# Reading a Binder Surface on a HIT Family Protein, One Swap at a Time

We open on the surface that the binder covers. The target is a HIT family protein, and the sequence shown may be one domain of it. The binder is a minibinder of 89 residues.

Target sequence: MATIFTKIINGEIPGTFVYQDDVCVAFLDVSPMTEGHTMVVPREEISHWIDADQDLLDHLMAVARQIGRAQQEALDCERIGLLVVGYEVPHLHIHVLPTNSMDDFDISDRAPMQTPEQLAGPAEKIRRALERKS

Three patches of the target meet in this surface. One lies near the start of the chain, where Ile4 offers a greasy side chain and Lys7 a positive charge. The second is the pair Ile13 and Pro14, with Val30, Glu88 and Val89 nearby. The third runs from Arg110 to Gln118 and includes Met113, Thr115, Pro116 and the negatively charged Glu117.

Starting binder sequence: MTLDEKFNELIAEFLRIYDNGGDYSDEEREELLEKASKFFKEWEKEYRSEEGKKEPSEEENKQYAVAMAIIYWLEAGIDFNKVFEVLNQ

Computed backbone of the complex, before any changes:
Amino acid sequence: MATIFTKIINGEIPGTFVYQDDVCVAFLDVSPMTEGHTMVVPREEISHWIDADQDLLDHLMAVARQIGRAQQEALDCERIGLLVVGYEVPHLHIHVLPTNSMDDFDISDRAPMQTPEQLAGPAEKIRRALERKS
Amino acid sequence: MTLDEKFNELIAEFLRIYDNGGDYSDEEREELLEKASKFFKEWEKEYRSEEGKKEPSEEENKQYAVAMAIIYWLEAGIDFNKVFEVLNQ
């Protein structure tokens, strides 16, 4: 059965996308740990990140780096954090987080579910920053 | 069906399951997911289509958040009480 992330990728469930290519997508987390919290997700369903092919991991990390640079340019943050966890959704996803302290890495302390309007501002800022690099 | 009618069907089913402690069958799960999908399709048609580009009201944005929370409860394993919290914001 397709994961929620595959359903978002296929358009069955809405997502707020900031990046897409033939290999992966990136969209905002709807219950973010920080403003601009983005997930980089392969189109291929792989449950655990250590089982992914090296070429896929290289590509995902390259995209995560691009997202992080866009976030740092566009949003008020000191550092970009990365998390790969996978207990809630068994579909590889890299969390790319604008952060200002260690407190921002508390997975249990997330914002309430955000609306498309609330996500639109951060998404537009990230998209603009990504477009300046193309 | 209107966007409000689709939301009301979704929430009626969620509340019925919530009142029973959140236990659901595979069939109930699939029905909720289908109702949520229909809600999102109508929402996109009404607020994201070229012809119907209006801004949703605060209540309609809340409906969207609730529908998404239901999806995350069913698909990502968040606590179903968080759906109820979103509903009551």

In the starting model, helix 3 of the binder does most of the work. Its Tyr64, Met68, Ile71 and Tyr72 lie against the target's greasy residues, its Asn61 hydrogen-bonds to the target's Glu117, and its Glu75 forms a salt bridge with the target's Lys7. From helix 2, the binder's Phe40 rests on the target's Pro14.

Nothing here was measured: the structures and the outcomes are all computed. Each trial is compared with the template, the best design so far.

## Trial 1: p.Ala76Ser

The first swap is p.Ala76Ser, in the loop after helix 3, and it is inferior by the score. The template keeps Ala76.

Ala76 only grazes the target's Glu88 and Val89. Serine is nearly as small but adds a polar hydroxyl. The model of the variant is too uncertain to show what that group meets, so the contacts leave the result unexplained.

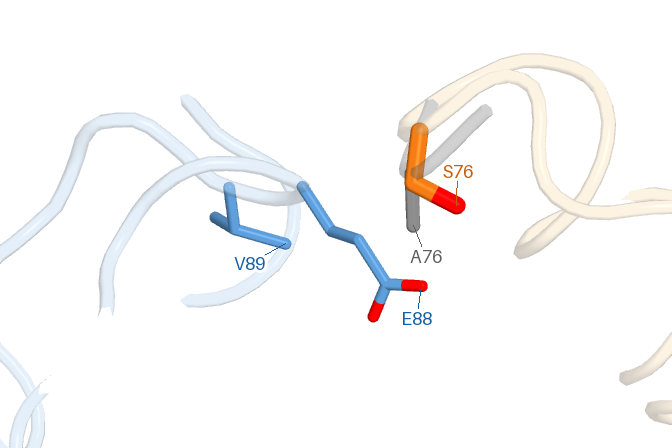
p.Ala76Ser laid onto the earlier design's pose, with the old side chain in gray, the new one in orange, and the target's Glu88 and Val89 in blue. Dashes in these pictures mark polar contacts in a single prediction; some don't hold up in repeat predictions, and the text doesn't count them.

## Trial 2: p.Phe40Met/p.Asn61Lys

Two swaps come together here, p.Phe40Met on helix 2 and p.Asn61Lys on helix 3. The pair underperforms the template in silico, and neither is carried forward.

Phe40 lies against the target's Pro14. Asn61 touches the target's Thr115 and hydrogen-bonds to Glu117. Methionine gives up an aromatic ring, while lysine brings a positive charge towards a negative residue, which looks reasonable on paper. The variant's interface isn't modelled with confidence, and the pair can't tell us which swap does the harm.

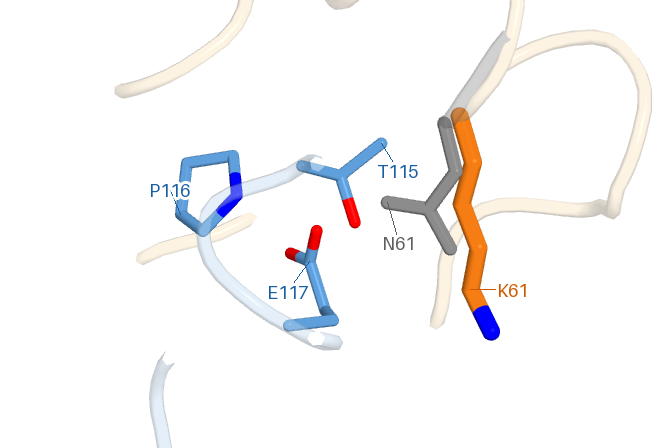
p.Asn61Lys beside the target's Thr115, Pro116 and Glu117.

## Trial 3: p.Ala76Tyr

We return to the loop with p.Ala76Tyr, which is computed to be unfavorable. Ala76 stays in the template.

The old side chain is a single methyl group at the edge of the target's Glu88 and Val89. The new one is a large aromatic ring with a hydroxyl. No reliable new contacts can be read from the model. Our inference is simply one of size: this spot may lack room for so big a side chain.

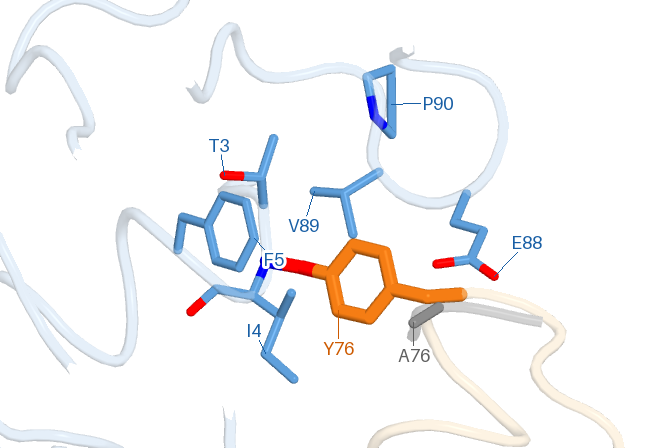
p.Ala76Tyr near the target's Ile4, Glu88, Val89 and Pro90.

## Trial 4: p.Ile71Ala/p.Glu75Leu

The next pair sits on helix 3: p.Ile71Ala and p.Glu75Leu. Together they outperform the template in silico, so both enter it.

Ile71 had rested on the target's Ile4; Ala71 now just brushes Ile4 and Ile13. Glu75 had touched Ile4 and held a salt bridge with Lys7. Leu75 loses that charge pairing but still lies against both residues. In addition, the backbones of the binder's Gly77 and the target's Glu88 now share a hydrogen bond. A likely reason is that a greasy leucine suits Ile4 better than a charged glutamate does, though the pair doesn't separate the two swaps.

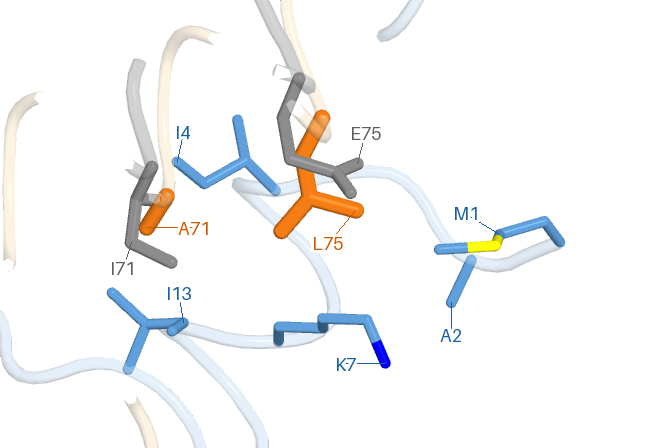
p.Ile71Ala and p.Glu75Leu with the target's Ile4, Lys7 and Ile13.

## Trial 5: p.Arg29Gly/p.Phe40Leu

On helix 2 we try p.Arg29Gly with p.Phe40Leu, and the pair scores about level with the template. Neither swap is kept.

Arg29 had touched the target's Met1, and Gly29 has no steady contact. Phe40 had covered Ile13 and Pro14, while Leu40 keeps only Pro14. Elsewhere, the binder's Lys41 gains contact with Glu12 and its Glu44 with Pro14, but the Gly77 backbone hydrogen bond disappears. These gains and losses may offset one another. Leucine is still greasy, which probably helps it stand in for phenylalanine beside proline.

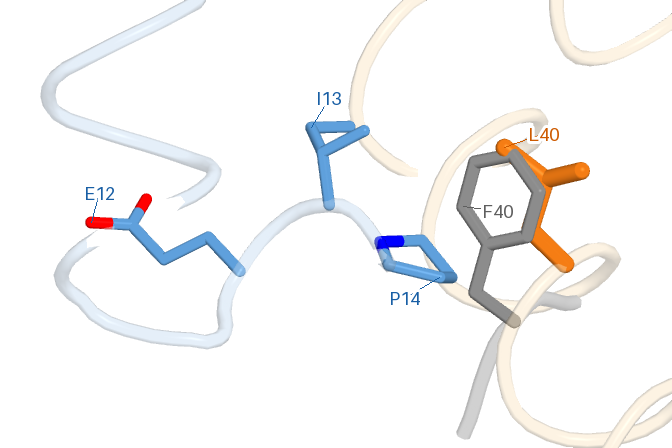
p.Phe40Leu with the target's Glu12, Ile13 and Pro14.

## Trial 6: p.Tyr64Asn

Now a single swap in the middle of the interface, p.Tyr64Asn on helix 3. It is far inferior by the score, and Tyr64 stays.

Tyr64 lies across the target's Thr115 and Pro116. Asparagine is smaller, polar and has no ring. The model gives no trustworthy contacts for it. The probable cause is the loss of a broad aromatic surface against proline, which a short amide can't replace.

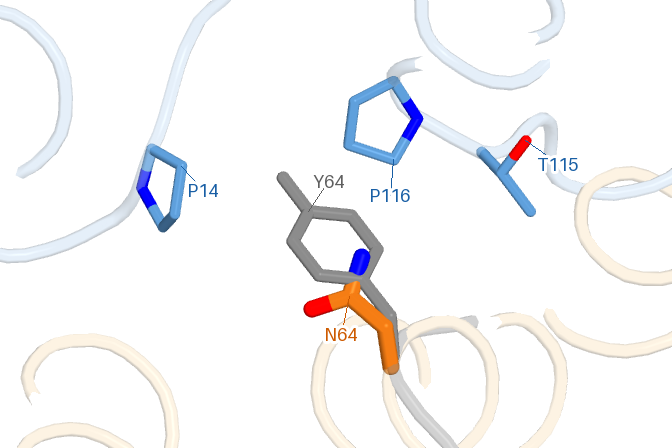
p.Tyr64Asn laid onto the earlier design's pose, with the target's Pro14, Thr115 and Pro116.

## Trial 7: p.Ala71Phe

Position 71, now alanine, receives a ring in p.Ala71Phe. The swap is computed to be strongly unfavorable, and the template holds on to Ala71.

Ala71 only skims the target's Ile4 and Ile13. Phenylalanine is greasy, so its character matches those neighbors, but its bulk is much greater. The variant's placement is uncertain. Size is the natural suspect: the ring may not fit between the helix and the target.

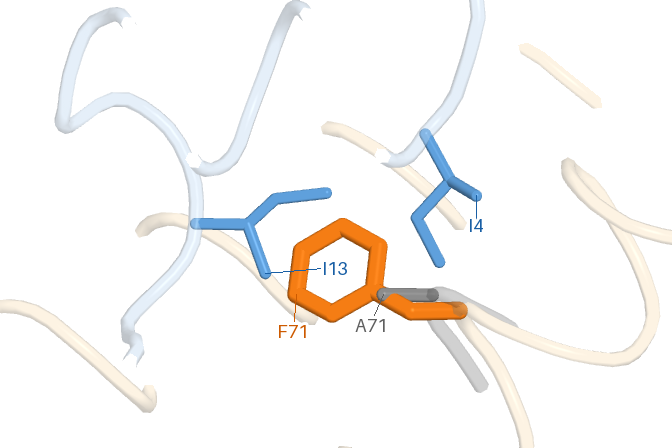
p.Ala71Phe with the target's Ile4 and Ile13.

## Trial 8: p.Gly77Leu

In the loop after helix 3 we test p.Gly77Leu, which underperforms in silico. Gly77 remains.

Gly77 has no side chain and meets the target through its backbone, hydrogen-bonded to the backbone of Glu88. Leu77 loses that bond but lies against Ile4 and Val89. The binder's Ser37 also gains a side-chain hydrogen bond to the backbone of Glu12, and its Ala69 a contact with Met113. So the swap scores lower despite several new contacts. Perhaps a bulky side chain strains a loop that suits glycine. The lost bond alone is a weak explanation, since trial 5 lost it too and held level.

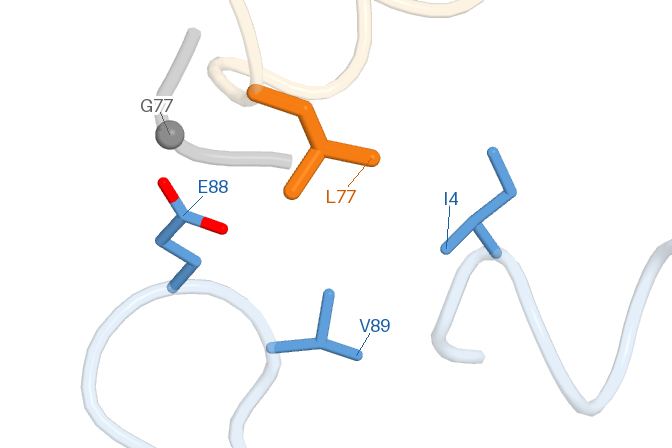
p.Gly77Leu with the target's Ile4, Glu88 and Val89.

## Trial 9: p.Leu75Ile

A subtle change follows on helix 3: p.Leu75Ile, which is inferior by the score. Leu75 stays in the template.

Leu75 touches the target's Ile4 and Lys7. Ile75 keeps both and adds Ile13, while the Gly77 backbone hydrogen bond is lost. The contact list therefore doesn't account for the drop. The two side chains have the same atoms branched at different points, so shape, rather than greasiness, may be what matters.

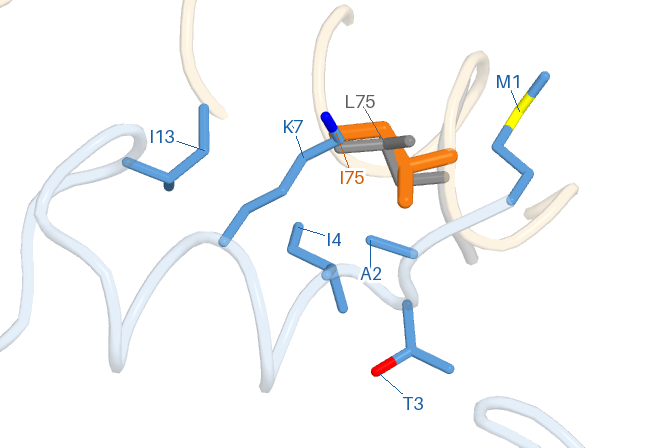
p.Leu75Ile with the target's Ile4, Lys7 and Ile13.

## Trial 10: p.Ala71Leu

Back at position 71, we try p.Ala71Leu, and the score hardly moves. The template keeps Ala71.

Alanine grazes the target's Ile4 and Ile13; leucine makes firmer contact with Ile13. Elsewhere the binder's Trp43 gains Thr115 and a hydrogen bond to Glu117, and its Tyr64 gains Gln114. None of this shows up as a predicted advantage. A mid-sized greasy side chain seems tolerated here, where the larger phenylalanine was not.

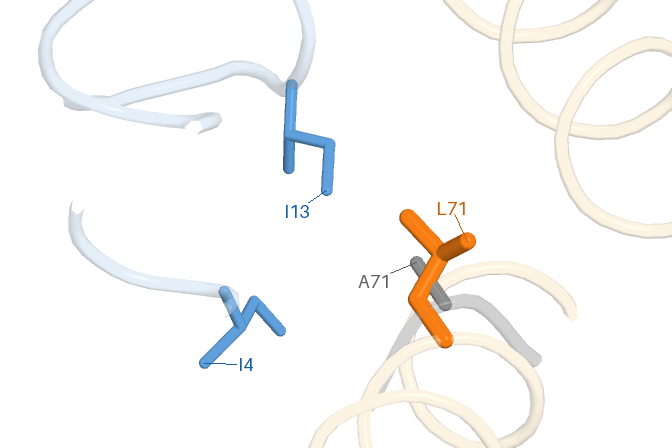
p.Ala71Leu with the target's Ile4 and Ile13.

## Trial 11: p.Asn61Arg

At the other end of helix 3 comes p.Asn61Arg. It is superior to the template by the score, and Arg61 is carried forward.

Both the old and the new side chain touch the target's Thr115. The binder's Trp43 also gains Thr115 and a hydrogen bond to Glu117, and its Tyr64 gains Gln114. Yet those same gains appeared in trial 10 without any benefit, so they are unlikely to be the whole story. Arginine's positive charge should suit the neighborhood of the negative Glu117, although no salt bridge between them appears in this model.

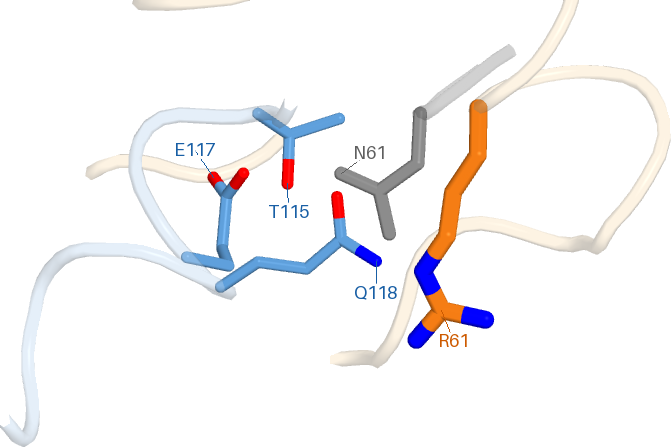
p.Asn61Arg with the target's Thr115, Glu117 and Gln118.

## Trial 12: p.Ser37Pro/p.Ala76Val

This pair joins p.Ser37Pro on helix 2 to p.Ala76Val in the loop. It is computed to be strongly unfavorable, and both swaps are dropped.

Ser37 sits at the fringe of the target's Glu12, and Ala76 at the fringe of Ile4, Glu88 and Val89. The variant's contacts can't be read with confidence. Proline often disturbs a helix, which makes it a plausible culprit, but valine came along with it and the blame can't be divided.

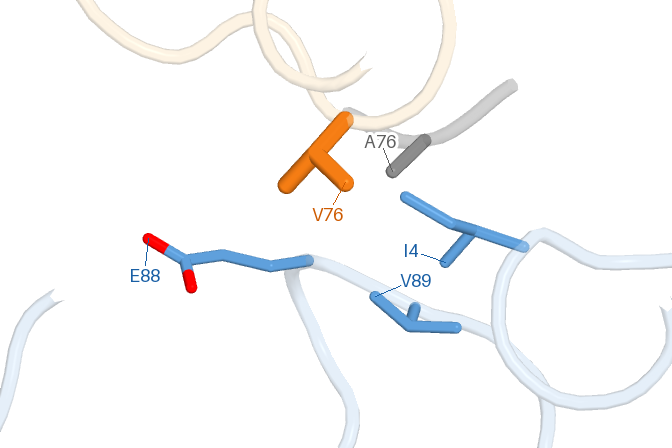
p.Ala76Val with the target's Ile4, Glu88 and Val89.

## Trial 13: p.Ala71His/p.Leu75Val

Two helix 3 positions change at once, p.Ala71His and p.Leu75Val. The pair heavily underperforms in silico, so Ala71 and Leu75 remain.

Ala71 had brushed Ile4 and Ile13, and Leu75 had rested on Ile4 and Lys7. Histidine puts a polar ring beside greasy target residues, and valine reaches less far than leucine. Either could hurt. The model is too unsure to show new contacts, and the pair doesn't isolate a cause.

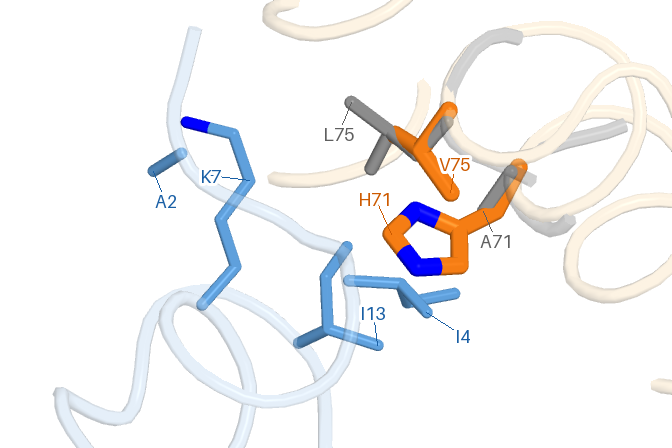
p.Ala71His and p.Leu75Val laid onto the earlier design's pose, with the target's Ile4, Lys7 and Ile13.

## Trial 14: p.Leu33Glu

On helix 2, p.Leu33Glu is inferior by the score. Leu33 stays.

Leu33 has no steady contact in this template, whereas Glu33 forms a salt bridge with the target's Lys7. Arg61 also gains one with Glu117, and Leu75 reaches Ile13, while Trp43 loses its hydrogen bond to Glu117. Opposite charges meet, and still the prediction falls. Perhaps a charged side chain costs more here than the new pairing returns; the contacts alone don't settle it.

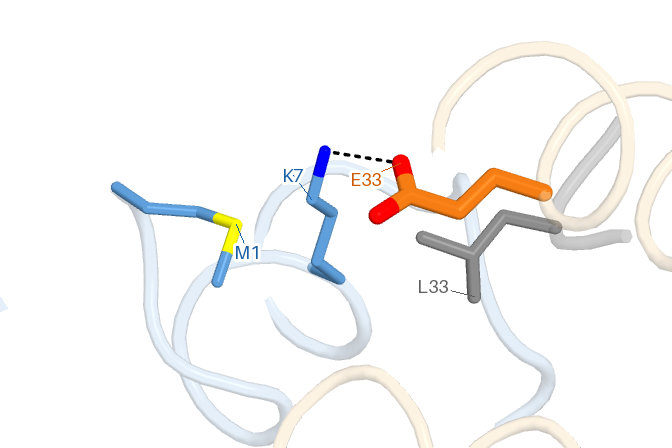
p.Leu33Glu with the target's Met1 and Lys7.

## Trial 15: p.Ser37Ile

Position 37 gets a greasy side chain in p.Ser37Ile. The swap outperforms the template in silico, and Ile37 is carried forward.

Ser37 lightly touched the target's Glu12; Ile37 lightly touches Glu12 and Ile13. Around it, the binder's Leu33 now lies against Lys7, Arg61 forms a salt bridge with Glu117, and Tyr72 reaches Val89. Trp43 loses its hydrogen bond to Glu117, and Met68 its contact with Pro14. One plausible reason for the gain is that isoleucine offers Ile13 a greasy partner, which serine can't do.

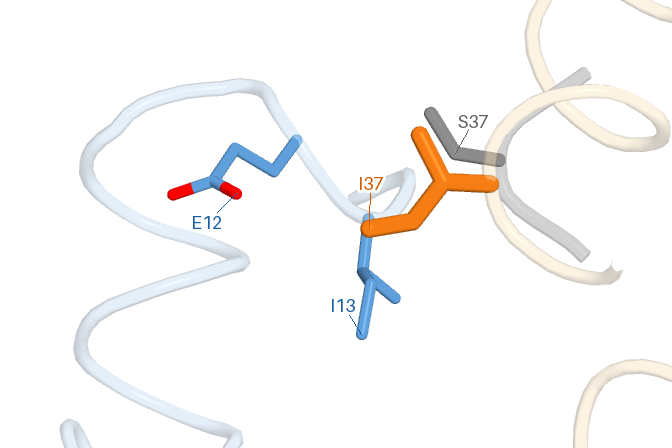
p.Ser37Ile with the target's Glu12 and Ile13.

## Trial 16: p.Ala76Ser

The swap from trial 1, p.Ala76Ser, returns in the changed template. This time it scores about the same, and Ala76 is kept.

Both alanine and serine rest on the target's Val89. With the contact unchanged and the two side chains so close in size, a level result is easy to accept. Why serine scored lower in the starting design remains unexplained; the surroundings have changed since then.

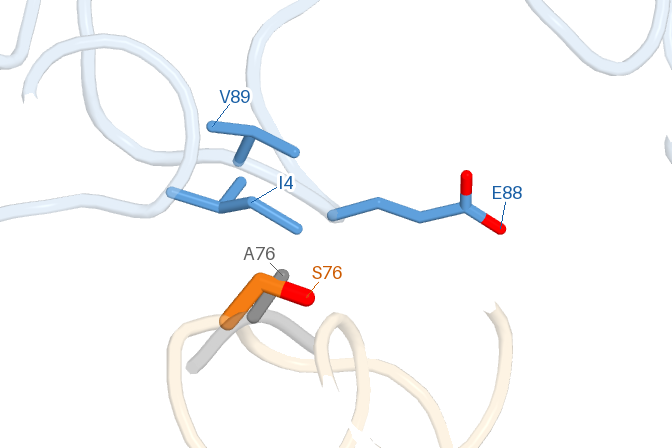
p.Ala76Ser with the target's Ile4, Glu88 and Val89.

## Trial 17: p.Leu33Glu/p.Lys41Gln

Two helix 2 swaps are paired, p.Leu33Glu and p.Lys41Gln, and together they are computed to be unfavorable. Neither enters the template.

Leu33 now lies against the target's Lys7. Glu33 keeps that contact and adds a salt bridge, but it also sits near the target's Glu12, where like charges should repel. Position 41 has no steady contact before or after. That repulsion may contribute, though the pair alone doesn't prove it.

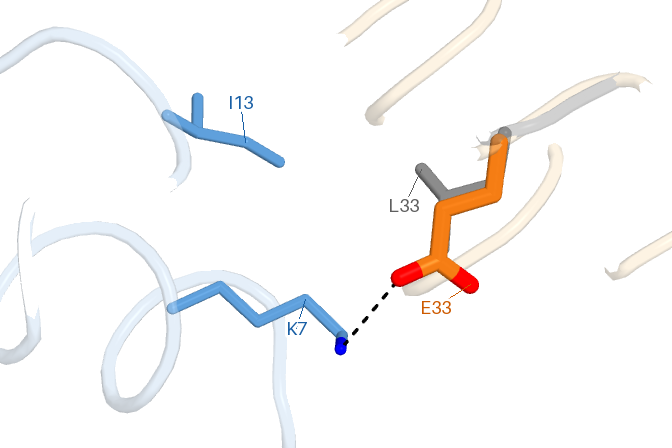
p.Leu33Glu with the target's Lys7 and Ile13.

## Trial 18: p.Lys41Gln

Taken alone, p.Lys41Gln leaves the score about where it was. The template keeps Lys41.

Neither lysine nor glutamine holds a steady target contact, so removing the charge probably matters little. The binder's Ala76 does lose its contact with Val89, at no visible cost. The result also suggests that Glu33 accounts for most of the drop in trial 17.

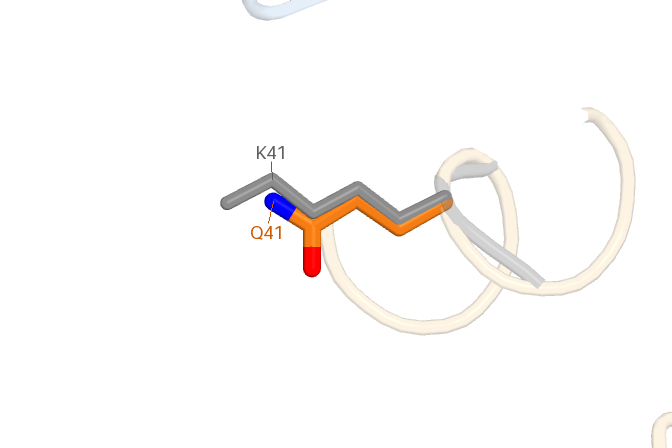
p.Lys41Gln, with no target residue close enough to be drawn.

## The design that comes out on top

The overall best is the template set in trial 15. It carries p.Ser37Ile/p.Asn61Arg/p.Ile71Ala/p.Glu75Leu and is far superior to the starting design by the score.

Final binder sequence: MTLDEKFNELIAEFLRIYDNGGDYSDEEREELLEKAIKFFKEWEKEYRSEEGKKEPSEEERKQYAVAMAIAYWLLAGIDFNKVFEVLNQ

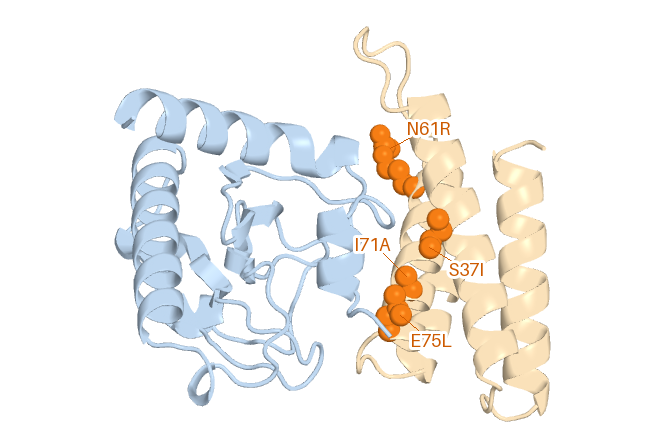
The whole final complex, with the target in pale blue, the binder in pale orange, and the side chains that differ from the start as orange spheres.

## What this target wants from a binder

The predictions favor a greasy, well-fitted helix 3. Tyr64 covers the target's Gln114, Thr115 and Pro116, and replacing it with asparagine is strongly unfavorable. Met68 and Tyr72 reach Ile13, Val30 and Met113 between them, but were never varied, so their importance is inferred from contacts alone.

Beside Ile4 and Lys7, position 75 favors leucine. Isoleucine scores lower, and valine failed only in company with histidine. Position 71 accepts alanine or leucine, while phenylalanine appears too large. Alanine arrived together with Leu75, so its own contribution is unknown.

Near Glu117, position 61 favors arginine. Lysine was tried only alongside Met40 and remains unresolved. General chemistry advises against adding negative charge there.

On helix 2, isoleucine is favored at position 37 and leucine at 33, where glutamate scores lower both times despite its salt bridge with Lys7. Position 40 should probably stay greasy: leucine held level alongside Gly29, and the methionine result is confounded. Position 41 looks free to vary.

In the loop facing Glu88 and Val89, the predictions favor glycine at 77 and a small residue at 76. Alanine is the safer choice there, because serine's result depends on the surrounding design and tyrosine scores lower.

The broader lesson is that added contacts, even a salt bridge, don't guarantee a better prediction. Size, shape and surroundings count too, and only experiment can show whether any of these designs binds.